Mutating an antibody Fv against an OmpR/PhoB-type domain

The target was an OmpR/PhoB-type domain-containing protein from an unclassified Mesorhizobium, and the sequence used may be just one domain of it. The site was a largely helical surface with adjoining loops, mixing hydrophobic and charged side chains.

Target sequence: MNPRSSKTIVVNGITLDFAAGILRDSQGKDVVFRSQAFAVLEYLSRHTDRVVTKDELMQAIWPGIAVTDDSLVQCIGDIRRALRDKNQMALKVVPKRGYRLAIDAAEWPIEPTGGAGRRPS

Starting antibody Fv: VH: QVQLVESGGGVVQPGGSLRLSCAASGFTFSNYLMHWVRQVPGKGLEWVAIIYVVPDLQYYADSVQGRFTISRDNSKKTLFLRMNSLRAEDTAVYYCAKQLDISDALDYWGQGTLVTVSS VL: DIQMTQSPSTLSASVGDRVTITCRASQGIRSYLAWYQQKPGKAPKLLIYKASTLQSGVPSRFSGSGSGTEFTLTITSLQPEDFATYYCQQYYYRPTFGQGTKVEIK

Predicted structure:
């Protein structure tokens, strides 16, 4: 089940309002960051149940071009800073595969390996 | 040759609705992000909306959020803007624009279609 | 939103002049900035993206520079076809345009 059809989620006190296309901090103030990073974040939020490959993200955000990984890496960095995700618990990199947004590890099944639980943020 | 042709503009009363269309040719439409940008005659430019190639990835300026809907039909190579609850301040020339594939800059624009909202 | 402020609003110049237009962002936008040229009755035309990258087909007399919050567009030898209105646009966040700079003859 995809638990995240909601238009609003909260990560580390940051409210993600996808319908409005904005992030808000814990004081309710707008958090400005790159628009394409927001689009990457929204796409990942629709697929929290799986790893989203780099190629899938590139096609969704930068279609029809052979863009370098630099654009995506910059968006990922922007997302981490905006979500205060310094421990990489919310936005996970799966080496050589892609990315996954882990909204709440307590609400979401453990990765397919099955052998170890994930530490919540 | 890249070509974008807007249509559907006209005169409408406040509170009314219009649907703008943009016919695209000369590029693989389904691979590109598309925008609407408007300009009040004699004044500056205001970004209105963007649509990605992924369905339901679309974003709006605050001034139109909840009233306007951007959509696309890739099989017909057509971009749309449905405008509801129109206000006098929505009066503008509306441009369809194609996003450059390596940047978010807008490399091709249509000729524009005029929307006038007046009593 | 990020406000973009251009200066000057209007600029009078002669053919052959060096023209410089400034664009300031209300907060840092790195190099996510474009410049457009618009002539009366026509749609805008992209000149420069990524602050300094010249679009294909744009004459080399046009150049852009800057990063962060301060950007310039320079025309090194103004030609008759360059009399137009110029807009900057940031695309770091939801796109916003400067108010425009009209470059007029004399």
């Amino acid at each position: 089940m995809n638990p995240r059809s909601s238009k609003t989620i909260v990560v580390n006190g940051i409210t993600l309002d996808f319908a409005a296309g904005i992030l808000r901090d814990s004081q309710g103030k707008d958090v400005v960051f790159r628009s394409q990073a927001f689009a990457v974040l929204e796409y990942l939020s629709r697929h929290t149940d799986r790893v989203v490959t780099k190629d899938e993200l590139m096609q969704a955000i930068w279609p029809g071009i052979a863009v370098t990984d630099d654009s995506l890496v910059q968006c990922i960095g922007d997302i981490r800073r905006a979500l205060r995700d310094k421990n990489q618990m919310a936005l996970k990199v799966v080496p050589k595969r892609g990315y996954r947004l882990a909204i709440d590890a307590a609400e979401w099944p453990i990765e397919p390996t099955g052998g170890a639980g994930r530490r919540p943020s | 040759q890249v070509q974008l042709v807007e249509s559907g503009g006209g005169v409408v009363q406040p509170g009314g609705s219009l649907r703008l269309s943009c016919a695209a040719s000369g590029f693989t439409f389904s691979n590109y992000l598309m925008h609407w940008v408007r300009q009040v005659p004699g004044k500056g430019l205001e970004w209105v909306a963007i649509i990605y190639v992924v369905p339901d990835l679309q974003y709006y300026a605050d001034s139109v959020q909840g009233r306007f809907t951007i959509s696309r039909d890739n099989s017909k190579k057509t971009l749309f803007l449905r405008m509801n609850s129109l206000r006098a301040e929505d009066t503008a020339v509306y441009y369809c624009a194609k996003q450059l594939d390596i940047s978010d800059a807008l490399d091709y624009w249509g000729q524009g279609t005029l929307v006038t909202v007046s009593s | 939103d990020i406000q973009m402020t251009q200066s000057p609003s209007t600029l009078s110049a002669s053919v052959g002049d060096r023209v410089t237009i400034t664009c300031r962002a209300s907060q840092g936008i790195r190099s996510y900035l474009a410049w457009y040229q618009q002539k009366p009755g026509k749609a805008p035309k992209l000149l420069i993206y990524k602050a300094s990258t010249l679009q294909s087909g744009v004459p080399s007399r046009f150049s852009g520079s800057g990063s962060g919050t301060e950007f310039t567009l320079t025309i090194t030898s103004l030609q008759p076809e360059d009399f137009a209105t110029y807009y900057c646009q940031q695309y770091y966040y939801r796109p916003t345009f400067g108010q425009g700079t009209k470059v007029e003859i004399k």

Residues are numbered sequentially along each chain, not by an antibody scheme. Every structure and binding outcome here came from computation rather than experiment. A script chose each mutation and applied it to the best design so far, called the parent.

The first design put methionine in place of heavy-chain Tyr59, in CDR-H2. The tyrosine had rested against the target's Gly21, Phe38, Ala39 and Glu42, and hydrogen bonded to Glu42. Predicted binding was greatly reduced, and the mutation was dropped. No reliable pose emerged, but methionine lacks both a flat ring and a hydroxyl, so it probably could reproduce neither the fit nor the bond.

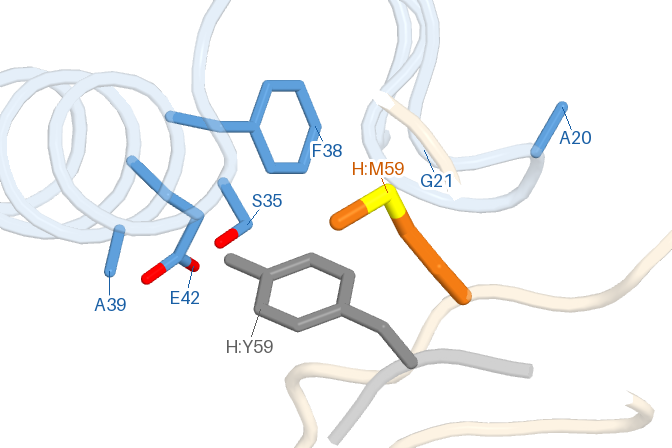
Methionine (orange, the new side chain) in place of heavy-chain Tyr59 (gray, the old), with target residues in blue, including Phe38, Ala39 and Glu42. The close-ups each come from a single predicted structure, whose polar contacts are dashed; the discussion ignores those that don't recur across predictions.

Next came tryptophan in place of light-chain Tyr32, a CDR-L1 residue that lay against the target's Arg34 and hydrogen bonded to it and to Gln74. The modelled interaction got much weaker, so tyrosine stayed. The complex could not be placed with confidence. Tryptophan's greater bulk and missing hydroxyl may have suited this polar spot poorly.

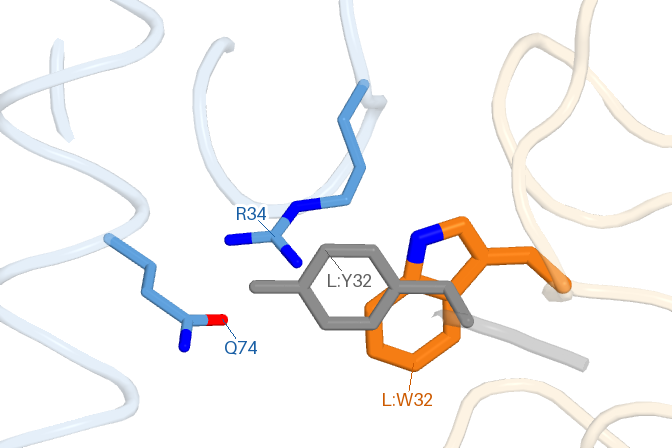
Tryptophan in place of light-chain Tyr32, with the target's Arg34 and Gln74.

In CDR-H3, heavy-chain Asp101 touched the target's Ile65, and the next design had isoleucine there. It was predicted to bind worse and was set aside. Pairing hydrophobic side chains often pays, and with no dependable pose the result was hard to explain. Perhaps the branched side chain disturbed the antibody loop.

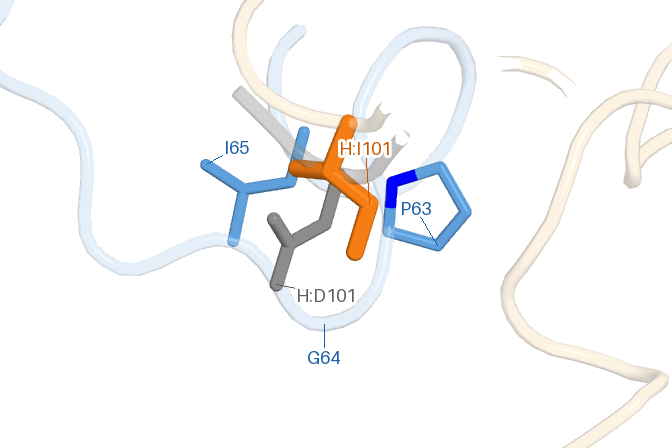
Isoleucine in place of heavy-chain Asp101, beside the target's Pro63, Gly64 and Ile65.

Another design used asparagine in place of light-chain Arg94, in CDR-L3, whose backbone hydrogen bonded to the target's Ser35. The predicted effect was strongly negative, and arginine was retained. The model settled on no clear pose. A backbone bond need not depend on the side chain, so the known contact did not explain the loss.

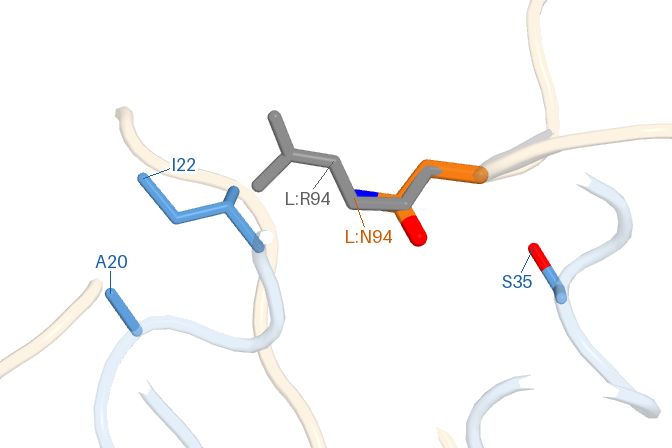
Asparagine in place of light-chain Arg94, laid onto the parent's pose, with the target's Ala20, Ile22 and Ser35.

Methionine was then tried in place of heavy-chain Leu33, which sat in CDR-H1 against the target's Pro63. This was predicted to destabilize the complex, and the parent stood. The pose was uncertain, but compact leucine may have fitted the proline ring better than a longer, more flexible chain.

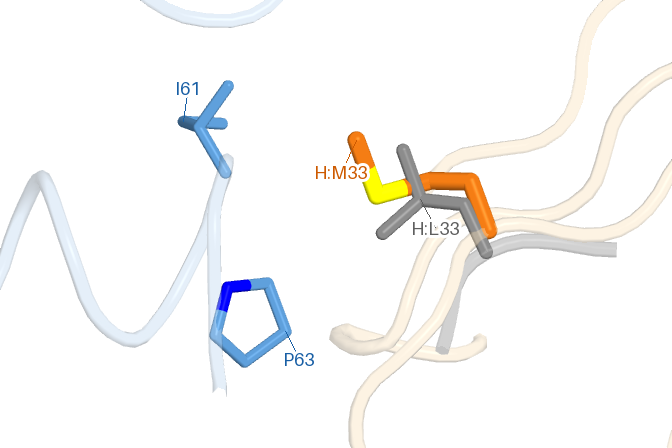
Methionine in place of heavy-chain Leu33, near the target's Ile61 and Pro63.

Back in CDR-H3, glutamate went in place of heavy-chain Asp104, which had packed against and hydrogen bonded to the target's Gln36. Predicted binding was improved, and this design became the parent. Glutamate still leaned on Gln36, although the hydrogen bond was not seen in this model. The contacts alone did not account for the gain, though the extra methylene may have given the same negative charge a more useful reach.

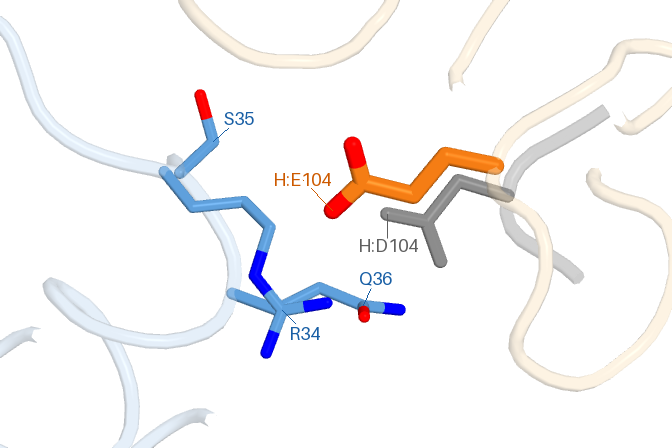
Glutamate in place of heavy-chain Asp104, with the target's Arg34, Ser35 and Gln36.

The following design had tryptophan in place of light-chain Tyr93, a CDR-L3 residue that touched the target's Val32 and bonded to Ser35 through its backbone. The modelled interaction got stronger, and the mutation was carried forward. Tryptophan lay across the target's Val32, Ser35 and Phe38. Alongside it, light-chain Tyr92 met the target's Phe33, and light-chain Arg94 made a side-chain hydrogen bond to Ser35. The broader ring probably covered more of this largely hydrophobic patch.

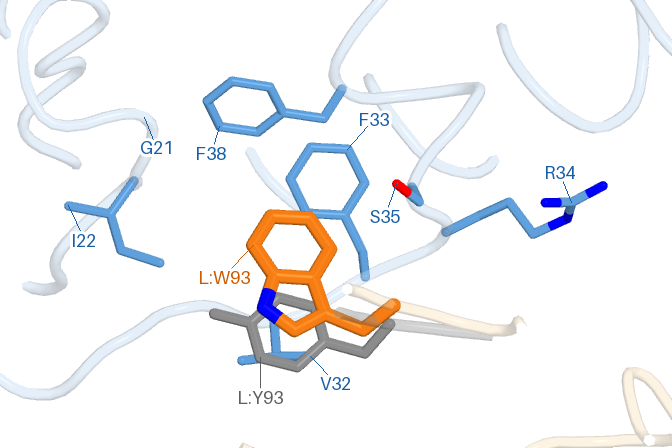
Tryptophan in place of light-chain Tyr93, with target residues including Val32, Phe33, Ser35 and Phe38.

Leucine was next put in place of heavy-chain Glu104. In the current parent, that glutamate formed a salt bridge with the target's Arg34, besides touching and hydrogen bonding to Gln36. The design was predicted to bind far worse, so glutamate remained. No trustworthy pose was found, but leucine can make neither polar interaction, which suggested that this position needed more than bulk.

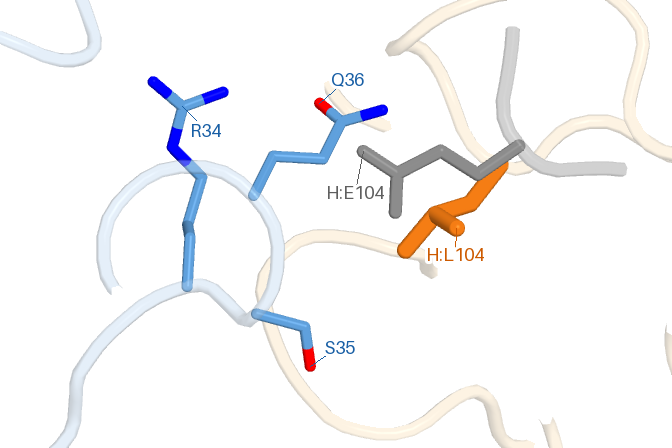
Leucine in place of heavy-chain Glu104, with the target's Arg34, Ser35 and Gln36.

Light-chain Arg30, in CDR-L1, formed a salt bridge with the target's Asp78 while sitting near the like charge of its Arg81. With isoleucine in its place, predicted binding was sharply reduced, and the design was discarded. Isoleucine kept no consistent contact with the target. Farther off, heavy-chain Val53 and Ile102 lost touch with the target's Ala60 and Val67, respectively. The salt bridge was apparently worth more than relief from any repulsion.

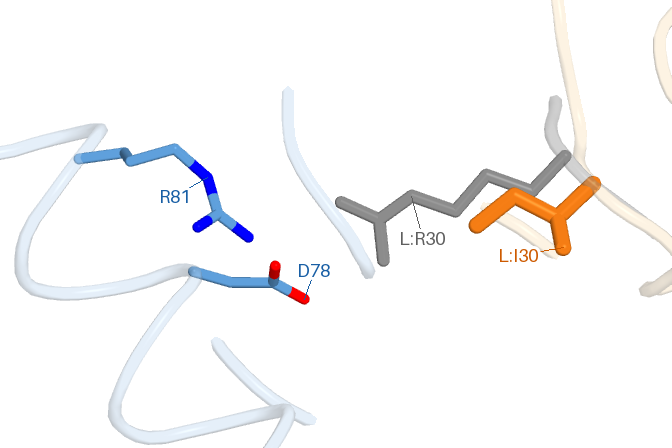
Isoleucine in place of light-chain Arg30, with the target's Asp78 and Arg81.

Another mutation put lysine in place of heavy-chain Tyr59, which still packed against the target's Phe38, Ala39 and Glu42 and hydrogen bonded to that glutamate. It was predicted to destabilize the complex severely and was not kept. The pose was unresolved. Lysine could in principle pair with the glutamate, but like methionine it offered no ring, a likely reason for both results.

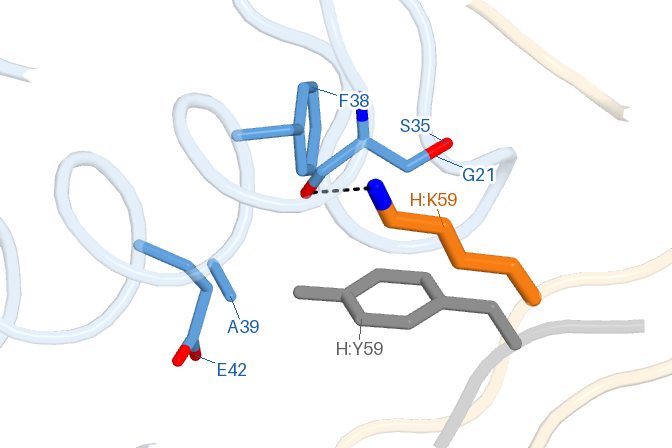
Lysine in place of heavy-chain Tyr59, with target residues including Phe38, Ala39 and Glu42.

Then came asparagine in place of light-chain Trp93, whose ring covered the target's Val32, Ser35 and Phe38. The predicted effect was negative, and tryptophan stayed. Asparagine only grazed the target's Phe33 and Ser35. Light-chain Arg94 lost its hydrogen bonds to the target's Gly21 and Ser35, and heavy-chain Asp56 lost a salt bridge to the target's Arg46. New contacts from heavy-chain Pro55 and Tyr59 evidently did not compensate. Tryptophan, tyrosine and asparagine ranked in order of size here, suggesting that coverage mattered.

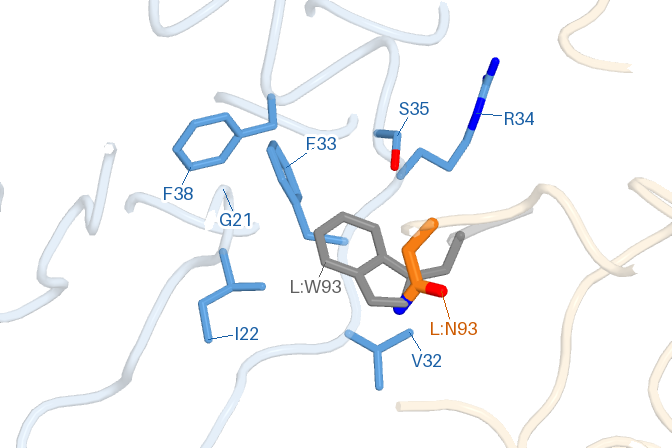
Asparagine in place of light-chain Trp93, with target residues including Val32, Phe33, Ser35 and Phe38.

Glutamine was tried in place of light-chain Arg94, whose side chain in this parent hydrogen bonded to the target's Ser35 and the backbone of its Gly21. The modelled interaction got far weaker, leaving the parent in place. There was no convincing pose to inspect. Both neutral amides had now fared badly here, so arginine's reach, its charge or both probably mattered.

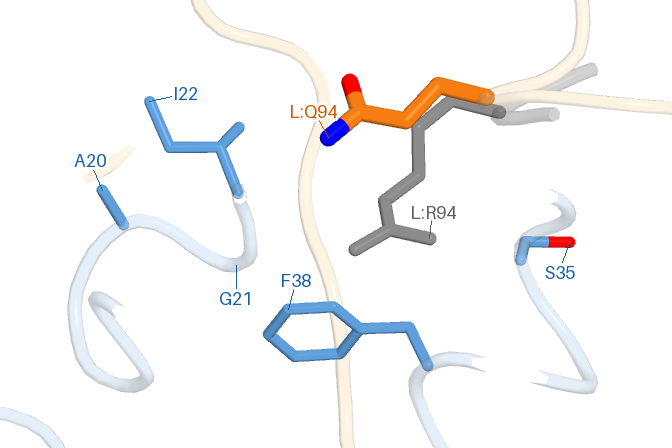
Glutamine in place of light-chain Arg94, with target residues including Gly21, Ile22 and Ser35.

Asparagine then went in place of heavy-chain Asp101, which by now had no stable contact with the target. This design was predicted to bind better and became the parent. Asparagine settled against the target's Ile65, and the backbones of light-chain Tyr91 and Tyr92 gained hydrogen bonds to the target's Arg34. Light-chain Tyr32 lost its own bond to that arginine, and heavy-chain Ile102 left the target's Val67. Given the earlier isoleucine result, the likely benefit was shedding a charge beside a hydrophobic residue while keeping aspartate's shape and polarity.

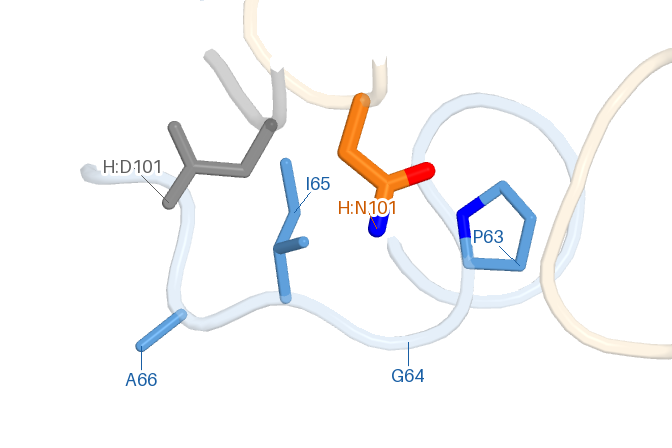
Asparagine in place of heavy-chain Asp101, with the target's Pro63, Gly64, Ile65 and Ala66.

A further design placed arginine at heavy-chain Tyr59, where the ring still met the target's Phe38 and Ala39 and the hydroxyl bonded to Glu42. Predicted binding was reduced, so tyrosine was retained. Arginine touched the target's Phe38 but hydrogen bonded to Ser35 and the Gly21 backbone instead of pairing with Glu42. Heavy-chain Tyr52 and Pro55 and light-chain Tyr32 gained hydrogen bonds, while light-chain Tyr91 and Tyr92 lost theirs to the target's Arg34, and light-chain Trp93 left the target's Ile22. As with methionine and lysine, a flexible chain seemed a poor substitute for the ring and hydroxyl.

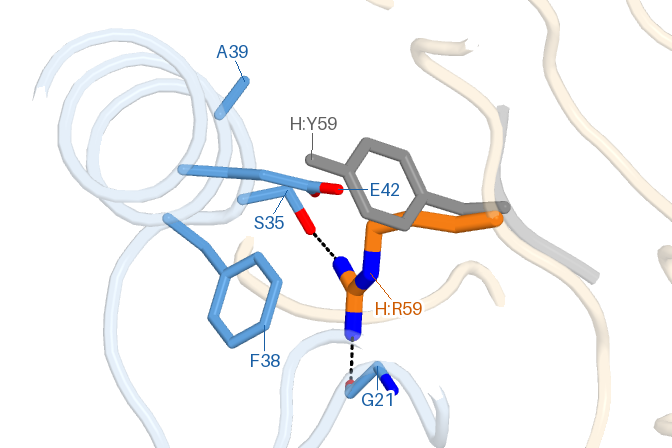
Arginine in place of heavy-chain Tyr59, with the target's Gly21, Ser35, Phe38, Ala39 and Glu42.

The best design overall carried glutamate in place of heavy-chain Asp104, asparagine in place of heavy-chain Asp101 and tryptophan in place of light-chain Tyr93. It was predicted to bind far better than the starting antibody, with a confidently modelled interface.

Final sequence: VH: QVQLVESGGGVVQPGGSLRLSCAASGFTFSNYLMHWVRQVPGKGLEWVAIIYVVPDLQYYADSVQGRFTISRDNSKKTLFLRMNSLRAEDTAVYYCAKQLNISEALDYWGQGTLVTVSS VL: DIQMTQSPSTLSASVGDRVTITCRASQGIRSYLAWYQQKPGKAPKLLIYKASTLQSGVPSRFSGSGSGTEFTLTITSLQPEDFATYYCQQYYWRPTFGQGTKVEIK

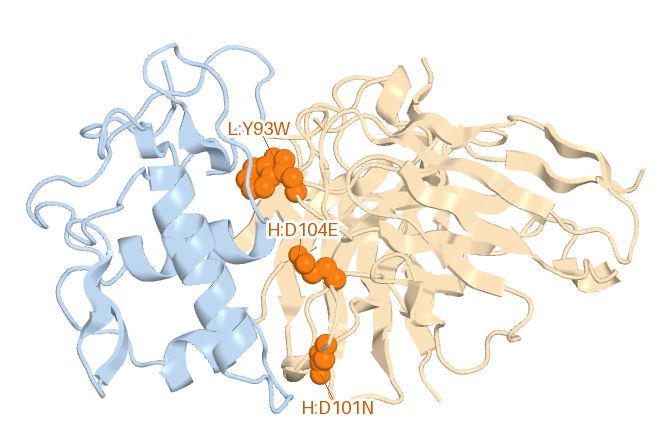
The whole final complex, with the target in pale blue, the antibody in pale orange and the side chains that differ from the start as orange spheres.

Against this target, the predictions favored a binder that gripped the stretch from Val32 to Glu42 with well-placed aromatic and charged side chains. They preferred tryptophan at light-chain 93, spread over the target's Ile22, Val32, Phe33 and Phe38, and tyrosine at heavy-chain 59, against the target's Phe38, Ala39 and Glu42. Around the target's Arg34, they favored glutamate at heavy-chain 104 and tyrosine at light-chain 32. Arginine was preferred at light-chain 30, facing the target's Asp78, and at light-chain 94, reaching the target's Gly21 and Ser35. Along the target's loop from Pro63 to Ile65, they favored leucine at heavy-chain 33 and a small, neutral, polar residue at heavy-chain 101.

The predictions argued against trading the heavy-chain 59 or light-chain 93 rings for nonaromatic side chains, replacing salt-bridging residues with hydrophobic ones, or shortening light-chain Arg94 to an amide. Extra bulk or hydrophobicity was no general remedy either, as tryptophan at light-chain 32 and isoleucine at heavy-chain 101 both reduced predicted binding.